# A nanobody on the helical face of a Pseudomonas carrier domain

## The surface under the binder

The binder covers a mostly helical face of a carrier domain-containing protein from Pseudomonas, where a greasy strip runs between acidic and polar residues. The binder is a nanobody, a single antibody domain that reaches its target mainly through three loops, CDR1, CDR2 and CDR3. Every structure and every effect described here comes from computation; none has been measured at the bench. Residues are numbered sequentially along each chain, not by an antibody scheme.

Target sequence: MEDTVLKLIEEAMEAGEGTLSKEQSLDWDSIAVLTFMSLANERLDKNLSANRLNACKSVDDVIGLVTES

Starting binder sequence: QVQLVESGGGLVQAGGSLRLSCAASGFTFPPVSYRWYRQAPGKEREWVAAIIVASGRIYYADSVKGRFTISRDNAKNTVYLQMNSLKPEDTAVYYCNVLTLDDDGTLQSYWGQGTQVTVSA

Structure prediction before any mutation:
């Protein structure tokens, strides 16, 4: 699950495979956030909150958000 | 209330083409993505294609890559699925789907009624 979420973040940000780490500070725009929300719904069957995603500061924060729901 | 109406389905011979349309209306908030799904008799519904509204990025299932093209006409709030090189295994009811945010910022999903596509050998 954690590696899957990391790859989705990379895809949403167009960051290239393997370029992000879990501890990495996360700096993504609203287009990347909306793209990630759509991918997580499509591939993981998750309905995430844009407000909570925008509050995430690191890749680990996003992983935690996806796995708690 | 969000409404989606599919059209363009029908009977076509293998190797042929069809274009599906999905007319969308009733949005309170801008859509996040449009998607096409399909469901063959006795099978689970499967995802076919998606377009992310804000970025214009497009995704396809492996089984349709190179044969199907999703597109959108912003002026008409209409999404299309151009289906080329059709095969009998493409026979299914095709559904349009939209993801939008509600006022709490959480995703909501809306479905059309579906349009039948039948591909004969």
């Amino acid at each position: 699950m954690e590696d899957t979420v990391l790859k989705l973040i990379e895809e949403a940000m167009e960051a290239g495979e393997g370029t992000l780490s879990k501890e990495q500070s996360l700096d993504w725009d609203s287009i990347a956030v909306l793209t990630f929300m759509s991918l997580a719904n499509e591939r993981l069957d998750k309905n995430l909150s844009a407000n909570r995603l925008n509050a995430c500061k690191s890749v680990d924060d996003v992983i935690g958000l996806v796995t708690e729901s | 209330q969000v409404q989606l109406v599919e059209s363009g389905g029908g009977l076509v011979q293998a190797g042929g083409s069809l274009r599906l349309s999905c007319a969308a209306s009733g949005f309170t908030f801008p859509p996040v993505s449009y998607r096409w799904y399909r469901q063959a008799p006795g099978k689970e519904r499967e995802w076919v294609a998606a377009i992310i509204v804000a970025s214009g990025r497009i995704y396809y299932a492996d089984s349709v890559k190179g044969r199907f093209t999703i597109s959108r006409d912003n002026a008409k709030n209409t999404v299309y699925l151009q289906m080329n090189s059709l095969k009998p295994e493409d026979t299914a009811v095709y559904y349009c789907n939209v993801l939008t945010l509600d006022d709490d910022g959480t995703l909501q999903s809306y479905w059309g009624q579906g349009t039948q596509v039948t591909v004969s050998a």

On the target, L34, M37 and L39 supply much of the greasy surface, E11, E14 and E42 supply negative charge, and S38, N41 and N47 offer polar groups. A short loop, N47 to S49, leads into A50. In the starting model, CDR1 and CDR2 lie over the helices, while CDR3 reaches from S38 and N41 to A50. Each design below is compared with the parent, the best design so far.

## CDR1 and CDR2 over the helices

The first design carries S33Q. In the parent, binder S33, in CDR1, hydrogen-bonds to target S38. Carrying S33Q, the binder forms a predicted interaction with the target that is weaker than the parent's, and the parent stays. Q33 only grazes S38 and E42. New contacts appear elsewhere, including a hydrogen bond from binder Y59 to E11, but they do not make up the difference. The longer side chain probably fits less neatly beside S38 than the small serine does.

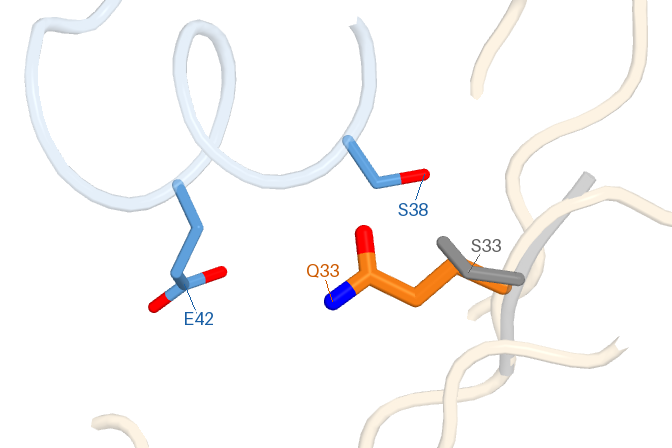
S33Q on the binder, with the old side chain in gray, the new one in orange and target residues S38 and E42 in blue. In every panel, a dashed line is a polar contact in that particular model; the discussion ignores those that don't recur across predictions.

The next design joins V32E + Y59L. V32, in CDR1, packs against target L34, and Y59, in CDR2, packs against L39. The interface with the target after V32E + Y59L is predicted to be far less stable, so the parent is kept. The model gives no trustworthy placement for either new side chain, so there are no contacts to compare. A charged glutamate is a likely poor partner for greasy L34, but the pair cannot show how much each swap contributes.

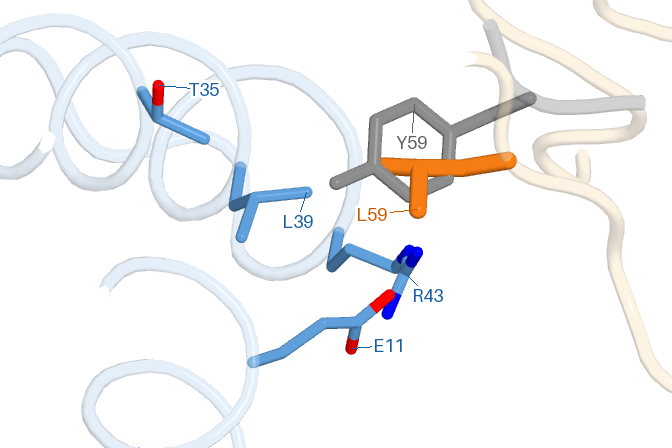
Y59L on the binder, with target residues E11, T35, L39 and R43.

## CDR3 beside M37 and N41

L107M changes one greasy CDR3 side chain for another. L107 packs against target M37 and N41. Assessed with L107M, the binder is predicted to perform like the parent, which is retained. M107 keeps both contacts and extends them to N47 and L48. Methionine is also apolar and of similar size, which may be why the swap is tolerated, although the wider contact brings no predicted gain.

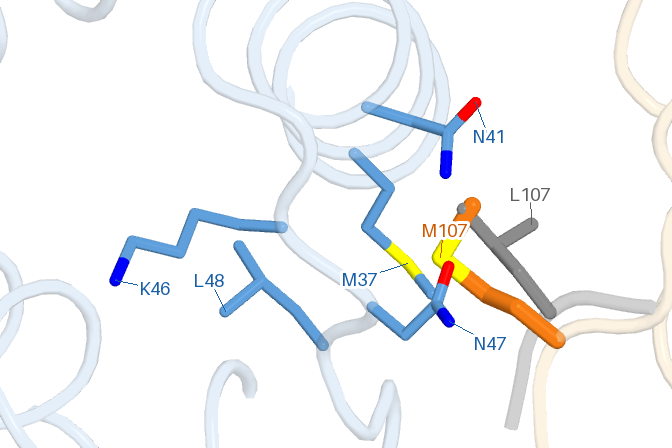
L107M on the binder, with target residues M37, N41, K46, N47 and L48.

L99F tests an aromatic ring elsewhere in CDR3. L99 packs against target S38 and N41. Carrying L99F, the binder forms a predicted interaction that is far weaker than the parent's, and the swap is dropped. The modelled pose is too uncertain to say what F99 touches. Phenylalanine is as greasy as leucine but bulkier, so its size is the likelier problem.

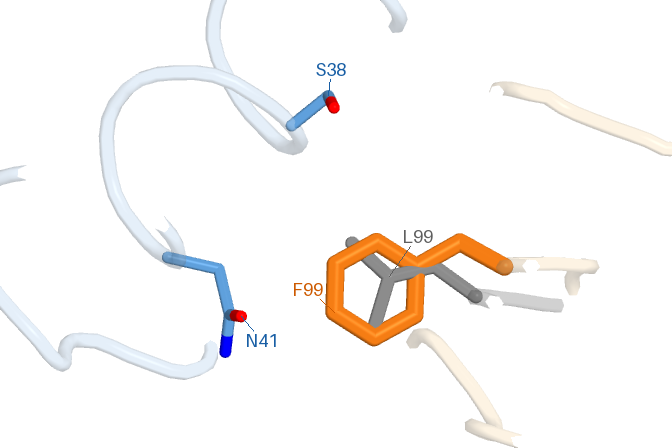
L99F on the binder, with target residues S38 and N41.

## The CDR2 rim and the CDR3 loop

The design S55D + Q108E adds two acidic residues. S55, in CDR2, lightly touches target I31 and T35; Q108, in CDR3, has no steady contact with the target. The interface after S55D + Q108E is predicted to be less stable, and the parent remains. D55 does gain packing on I31 and a hydrogen bond to T35, while E108 still finds no steady partner. Meanwhile, V32 loses its packing on L34 and W47, a framework residue, loses its hydrogen bond to E42. Extra negative charge may sit poorly near a surface rich in glutamate, but the two swaps are not separated.

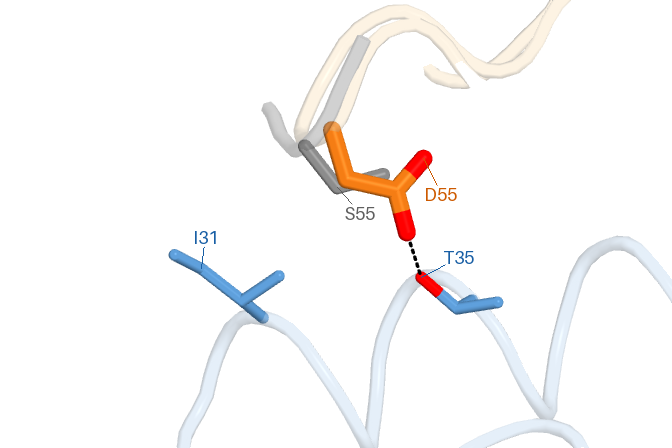
S55D on the binder, with target residues I31 and T35.

L107Y returns to the residue that packs against target M37 and N41. Assessed with L107Y, the binder is predicted to fall far short of the parent, which is unchanged. No reliable pose emerges, so the new contacts stay unknown. A large aromatic side chain with a polar hydroxyl is probably harder to accommodate here than leucine or methionine.

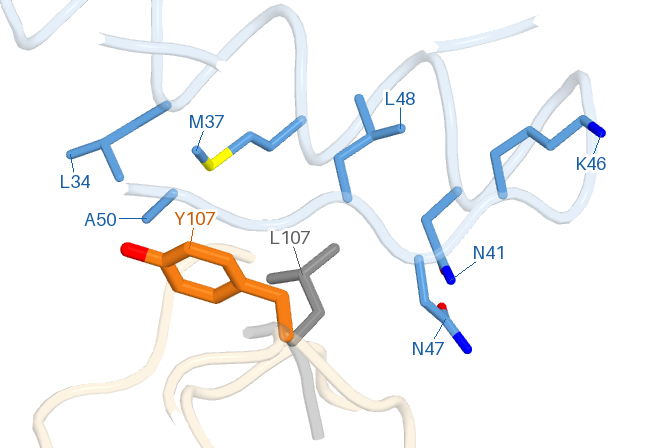
L107Y on the binder, with target residues L34, M37, N41, K46, N47, L48 and A50.

G105S adds a small polar side chain in CDR3. The backbone of G105 hydrogen-bonds to the backbone of target A50. Carrying G105S, the binder forms a predicted interaction that matches the parent's, and the parent is not replaced. S105 keeps the backbone bond, packs against A50 and N51, and hydrogen-bonds to N51, while W47 loses its hydrogen bond to E42. The gains and the loss may roughly cancel.

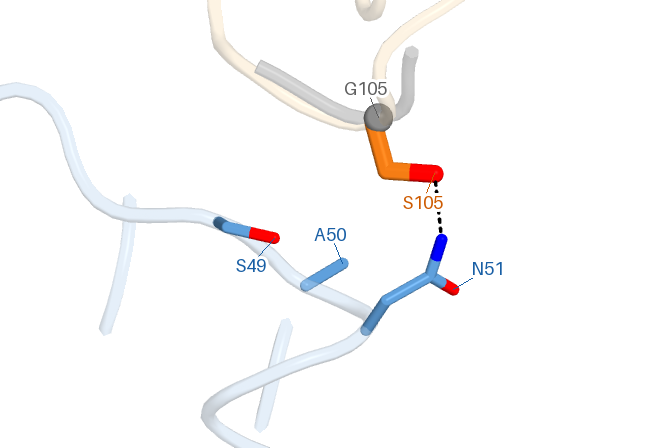
G105S on the binder, with target residues S49, A50 and N51.

S33Y + R57T changes CDR1 and CDR2 together. S33 hydrogen-bonds to target S38. R57 is busier: its side chain hydrogen-bonds to the backbone of E11 and A12, and it packs against E14 and forms a salt bridge with it. The interface after S33Y + R57T is predicted to be about as stable as before, and the parent carries on. Y33 packs against S38 and E42, whereas T57 scarcely reaches E14. Y59 gains a hydrogen bond to E11, and A54 and T106 gain packing on I31 and S49. These additions may offset the lost arginine contacts, though the pair does not reveal what either swap does alone.

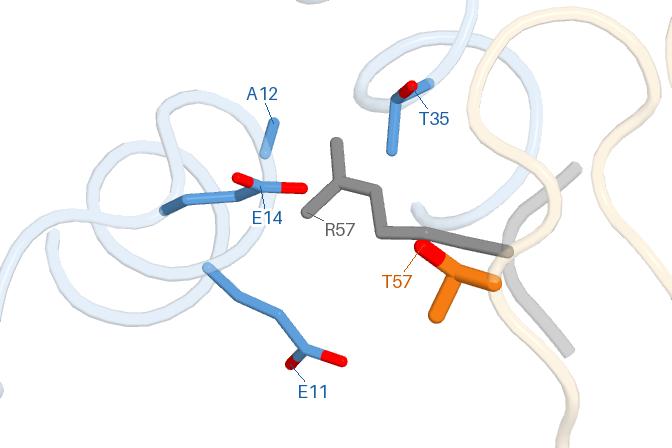
R57T on the binder, with target residues E11, A12, E14 and T35.

## CDR3 at the N47 loop and CDR1 at E42

L107V shortens the side chain that packs against target M37 and N41. Assessed with L107V, the binder is predicted to outperform the parent, and V107 is carried forward. V107 packs against M37 and N47, and its backbone forms a hydrogen bond with the backbone of L48. Y59 also gains packing on E11. The smaller apolar side chain may let the loop sit closer to N47 and L48.

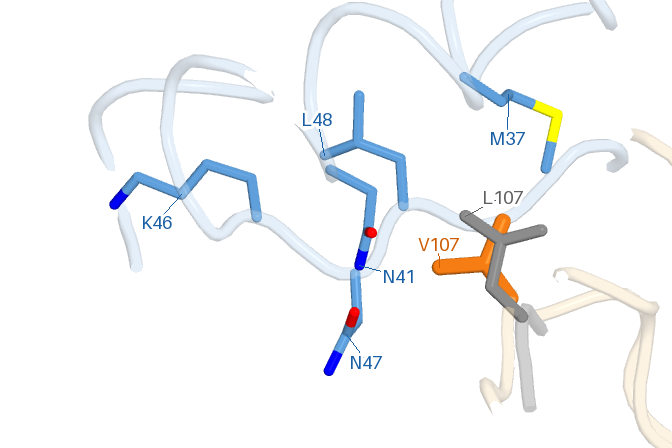
L107V on the binder, with target residues M37, N41, K46, N47 and L48.

R35Y replaces a positive charge in CDR1. In the new parent, R35 hydrogen-bonds to target N41. Carrying R35Y, the binder forms a predicted interaction far weaker than the parent's, so R35 is kept. Y35 hydrogen-bonds to the backbone of S38 and packs against E42, but W47 loses its hydrogen bond to E42 and L99 loses its packing on S38. Losing a positive charge beside acidic E42 is a plausible cause.

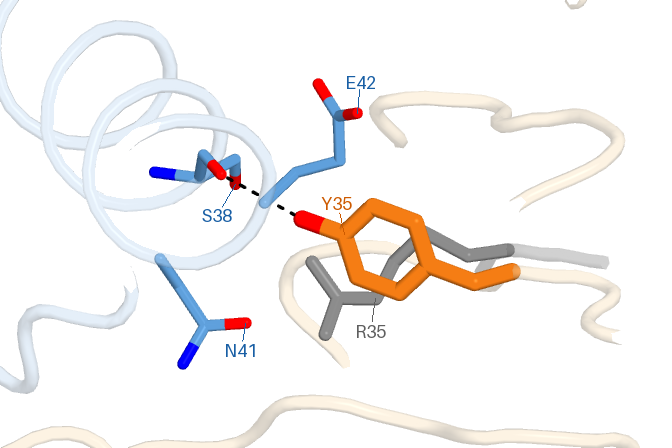
R35Y on the binder, with target residues S38, N41 and E42.

## L99 and the outer contacts

L99Q puts a polar side chain where L99 packs against target S38 and N41. The interface after L99Q is predicted to be far less stable, and the parent stands. The pose is not dependable enough to list contacts. Glutamine is not much larger than leucine, so its polarity is the likelier difficulty.

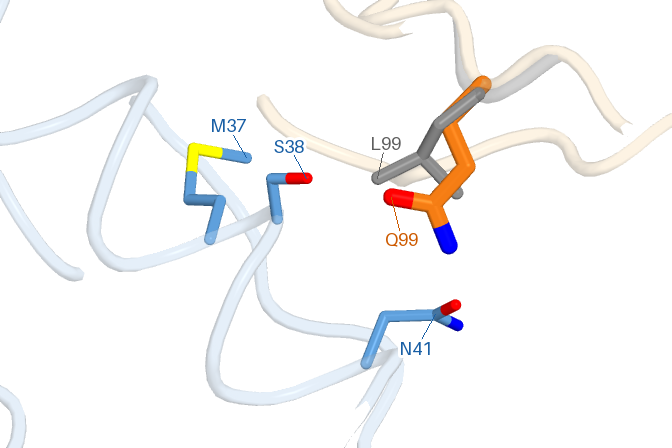
L99Q on the binder, laid onto the earlier design's pose, with target residues M37, S38 and N41.

D104T removes a negative charge from CDR3. D104 makes only slight contact with target S49 and N51. Assessed with D104T, the binder is predicted to perform like the parent, which is retained. T104 makes the same slight contacts. The charge probably matters little at such a loosely engaged position.

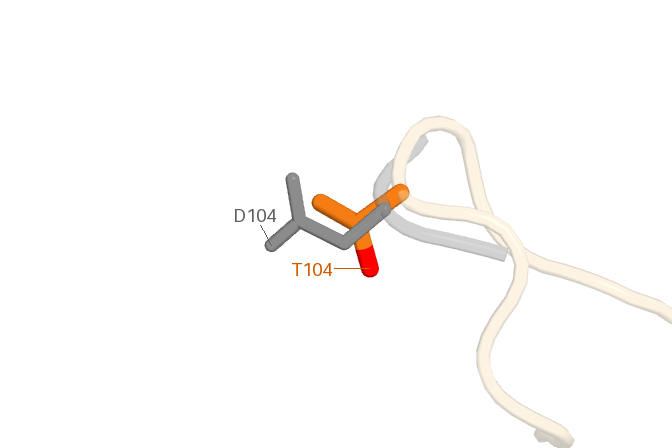
D104T on the binder, with no target residue close enough to be drawn.

L99K places a long, charged side chain at the position facing target S38 and N41. Carrying L99K, the binder forms a predicted interaction far weaker than the parent's, and L99 remains. Once more the model cannot place the variant with confidence. A positive charge is probably costly where leucine makes apolar packing contacts.

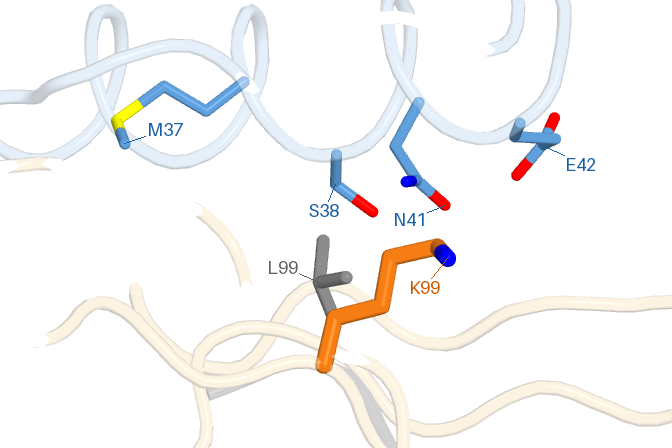
L99K on the binder, laid onto the earlier design's pose, with target residues M37, S38, N41 and E42.

A54S makes a small polar change in CDR2, where A54 lightly touches target I31. The interface after A54S is predicted to be about as stable as before, and the parent is unchanged. S54 brushes I31 and L34 without settling on either. The two side chains are close in size, which may explain the small effect.

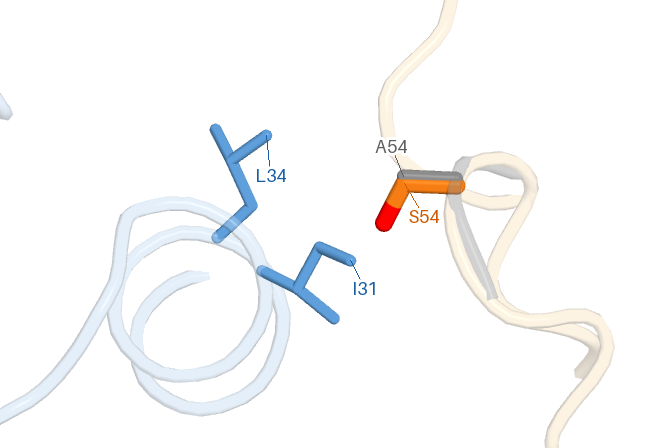
A54S on the binder, with target residues I31 and L34.

## CDR3 over L34 and CDR2 over L39

L101F enlarges a CDR3 side chain that only skims target L34 and M37. Assessed with L101F, the binder is predicted to outperform the parent, and F101 is carried forward. F101 packs against L34, M37 and A50. R35 gains hydrogen bonds to the side chain and backbone of S38, and Q108 gains one to N47. The larger apolar ring probably fills space that leucine leaves open.

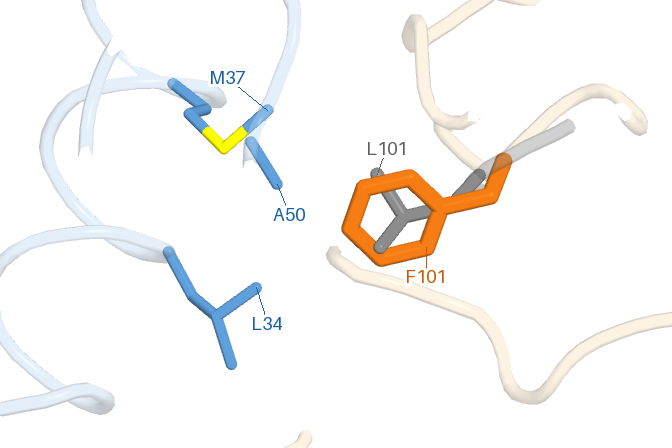
L101F on the binder, with target residues L34, M37 and A50.

Y59L is now tried alone. In this parent, Y59 packs against target E11, T35 and L39. Carrying Y59L, the binder forms a predicted interaction that matches the parent's, and Y59 stays. L59 touches E11 and L39 only lightly, and R57 loses its salt bridge with E14. These losses would suggest a weaker interface, so the contacts do not explain the even result. It does hint that V32E did more of the harm in the earlier pair, although the parent has since changed.

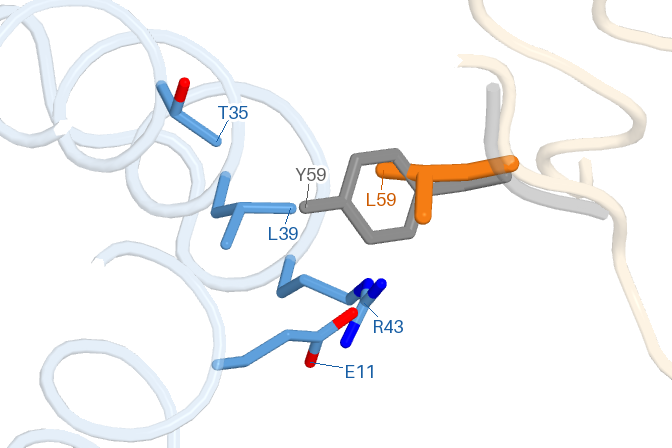
Y59L on the binder, with target residues E11, T35, L39 and R43.

## The end of CDR3 and the E11 side

S109Y puts a large side chain near the end of CDR3, where S109 barely meets target N41. The interface after S109Y is predicted to be far less stable, and the swap is set aside. Y109 packs against N41 and N47, and R35 regains packing and a salt bridge with E42. In exchange, R35 loses both hydrogen bonds to S38, and W47 loses its hydrogen bond to E42. The added bulk may disturb these neighbors, though the contacts alone do not account for so large a fall.

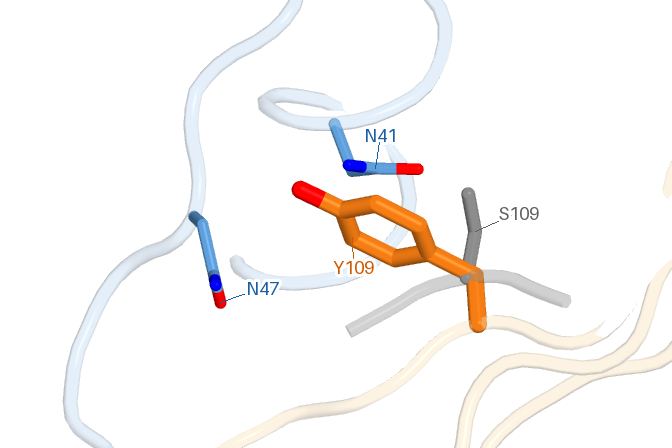
S109Y on the binder, with target residues N41 and N47.

Y59W + T106I changes CDR2 and CDR3 together. Y59 packs against target E11, T35 and L39, and T106 packs against N47. Assessed with Y59W + T106I, the binder is predicted to outperform the parent, and both swaps are carried forward. W59 hydrogen-bonds to E11 and still packs against T35 and L39; I106 packs against N47 and S49. R35 loses its hydrogen bond to the backbone of S38. Larger apolar surface at both positions may help, but the gain belongs to the pair.

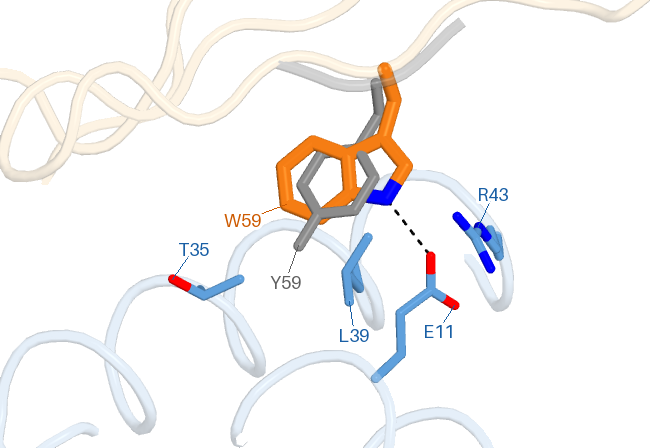
Y59W on the binder, with target residues E11, T35, L39 and R43.

R57S + I106F also spans the two loops. R57 hydrogen-bonds to the backbone of target E11 and A12 and packs against E14, while I106 packs against N47 and S49. Carrying R57S + I106F, the binder forms a predicted interaction far weaker than the parent's, and neither swap is kept. S57 hardly touches E14, F106 packs against L48 and S49, and G105 loses its backbone bond with A50. Serine is too short to replace arginine's reach, a likely part of the loss, but the share due to F106 is unresolved.

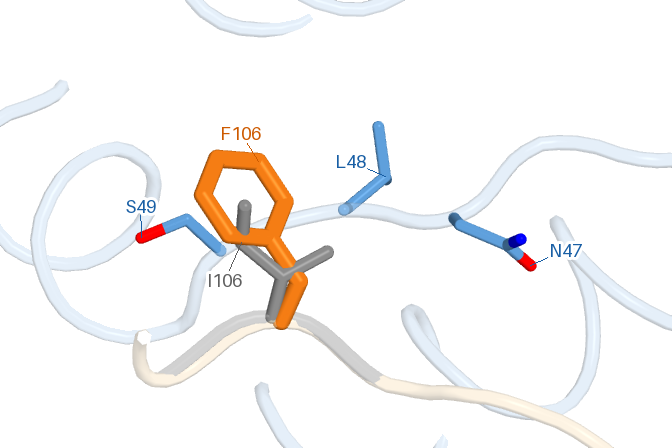
I106F on the binder, with target residues N47, L48 and S49.

## The final complex

The best design overall is the parent left after these comparisons. It carries L107V + L101F + Y59W + T106I, and its predicted interaction with the target is far stronger than that of the starting binder.

Final binder sequence: QVQLVESGGGLVQAGGSLRLSCAASGFTFPPVSYRWYRQAPGKEREWVAAIIVASGRIWYADSVKGRFTISRDNAKNTVYLQMNSLKPEDTAVYYCNVLTFDDDGIVQSYWGQGTQVTVSA

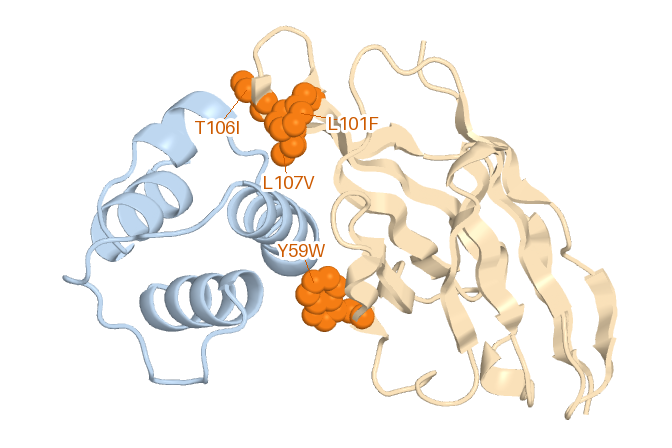
The whole final complex, with the target in pale blue, the binder in pale orange and the side chains that differ from the start as orange spheres.

## What this target wants from a binder

The predictions favor a CDR3 with apolar side chains matched in size to each site. At 99, leucine is the side chain to keep: phenylalanine, glutamine and lysine are all predicted to be far worse beside S38 and N41. At 107, a small apolar residue suits M37 and the N47–L48 loop; valine is favored over leucine, methionine is merely tolerated, and tyrosine is best avoided. At 101, the larger phenylalanine is favored over L34, M37 and A50.

Around this core, the predictions favor arginine at 35, near S38, N41 and E42, over tyrosine. Small serine at 33 looks better than glutamine, while tyrosine there has been seen only alongside R57T. Tryptophan at 59 and isoleucine at 106 are favored as a pair, with their separate shares unknown. Arginine at 57 makes useful-looking contacts with E11, A12 and E14, yet its importance is uncertain: R57T is tolerated beside S33Y, and R57S fails beside I106F.

Glutamate at 32, against L34, is a doubtful choice, as is added acid at 55 and 108, though each was tested only in a pair. Bulk at 109 is predicted to be harmful. Positions 54, 104 and 105 accept the small changes tried without a clear predicted gain, so they offer room for variation more than a route to stronger binding.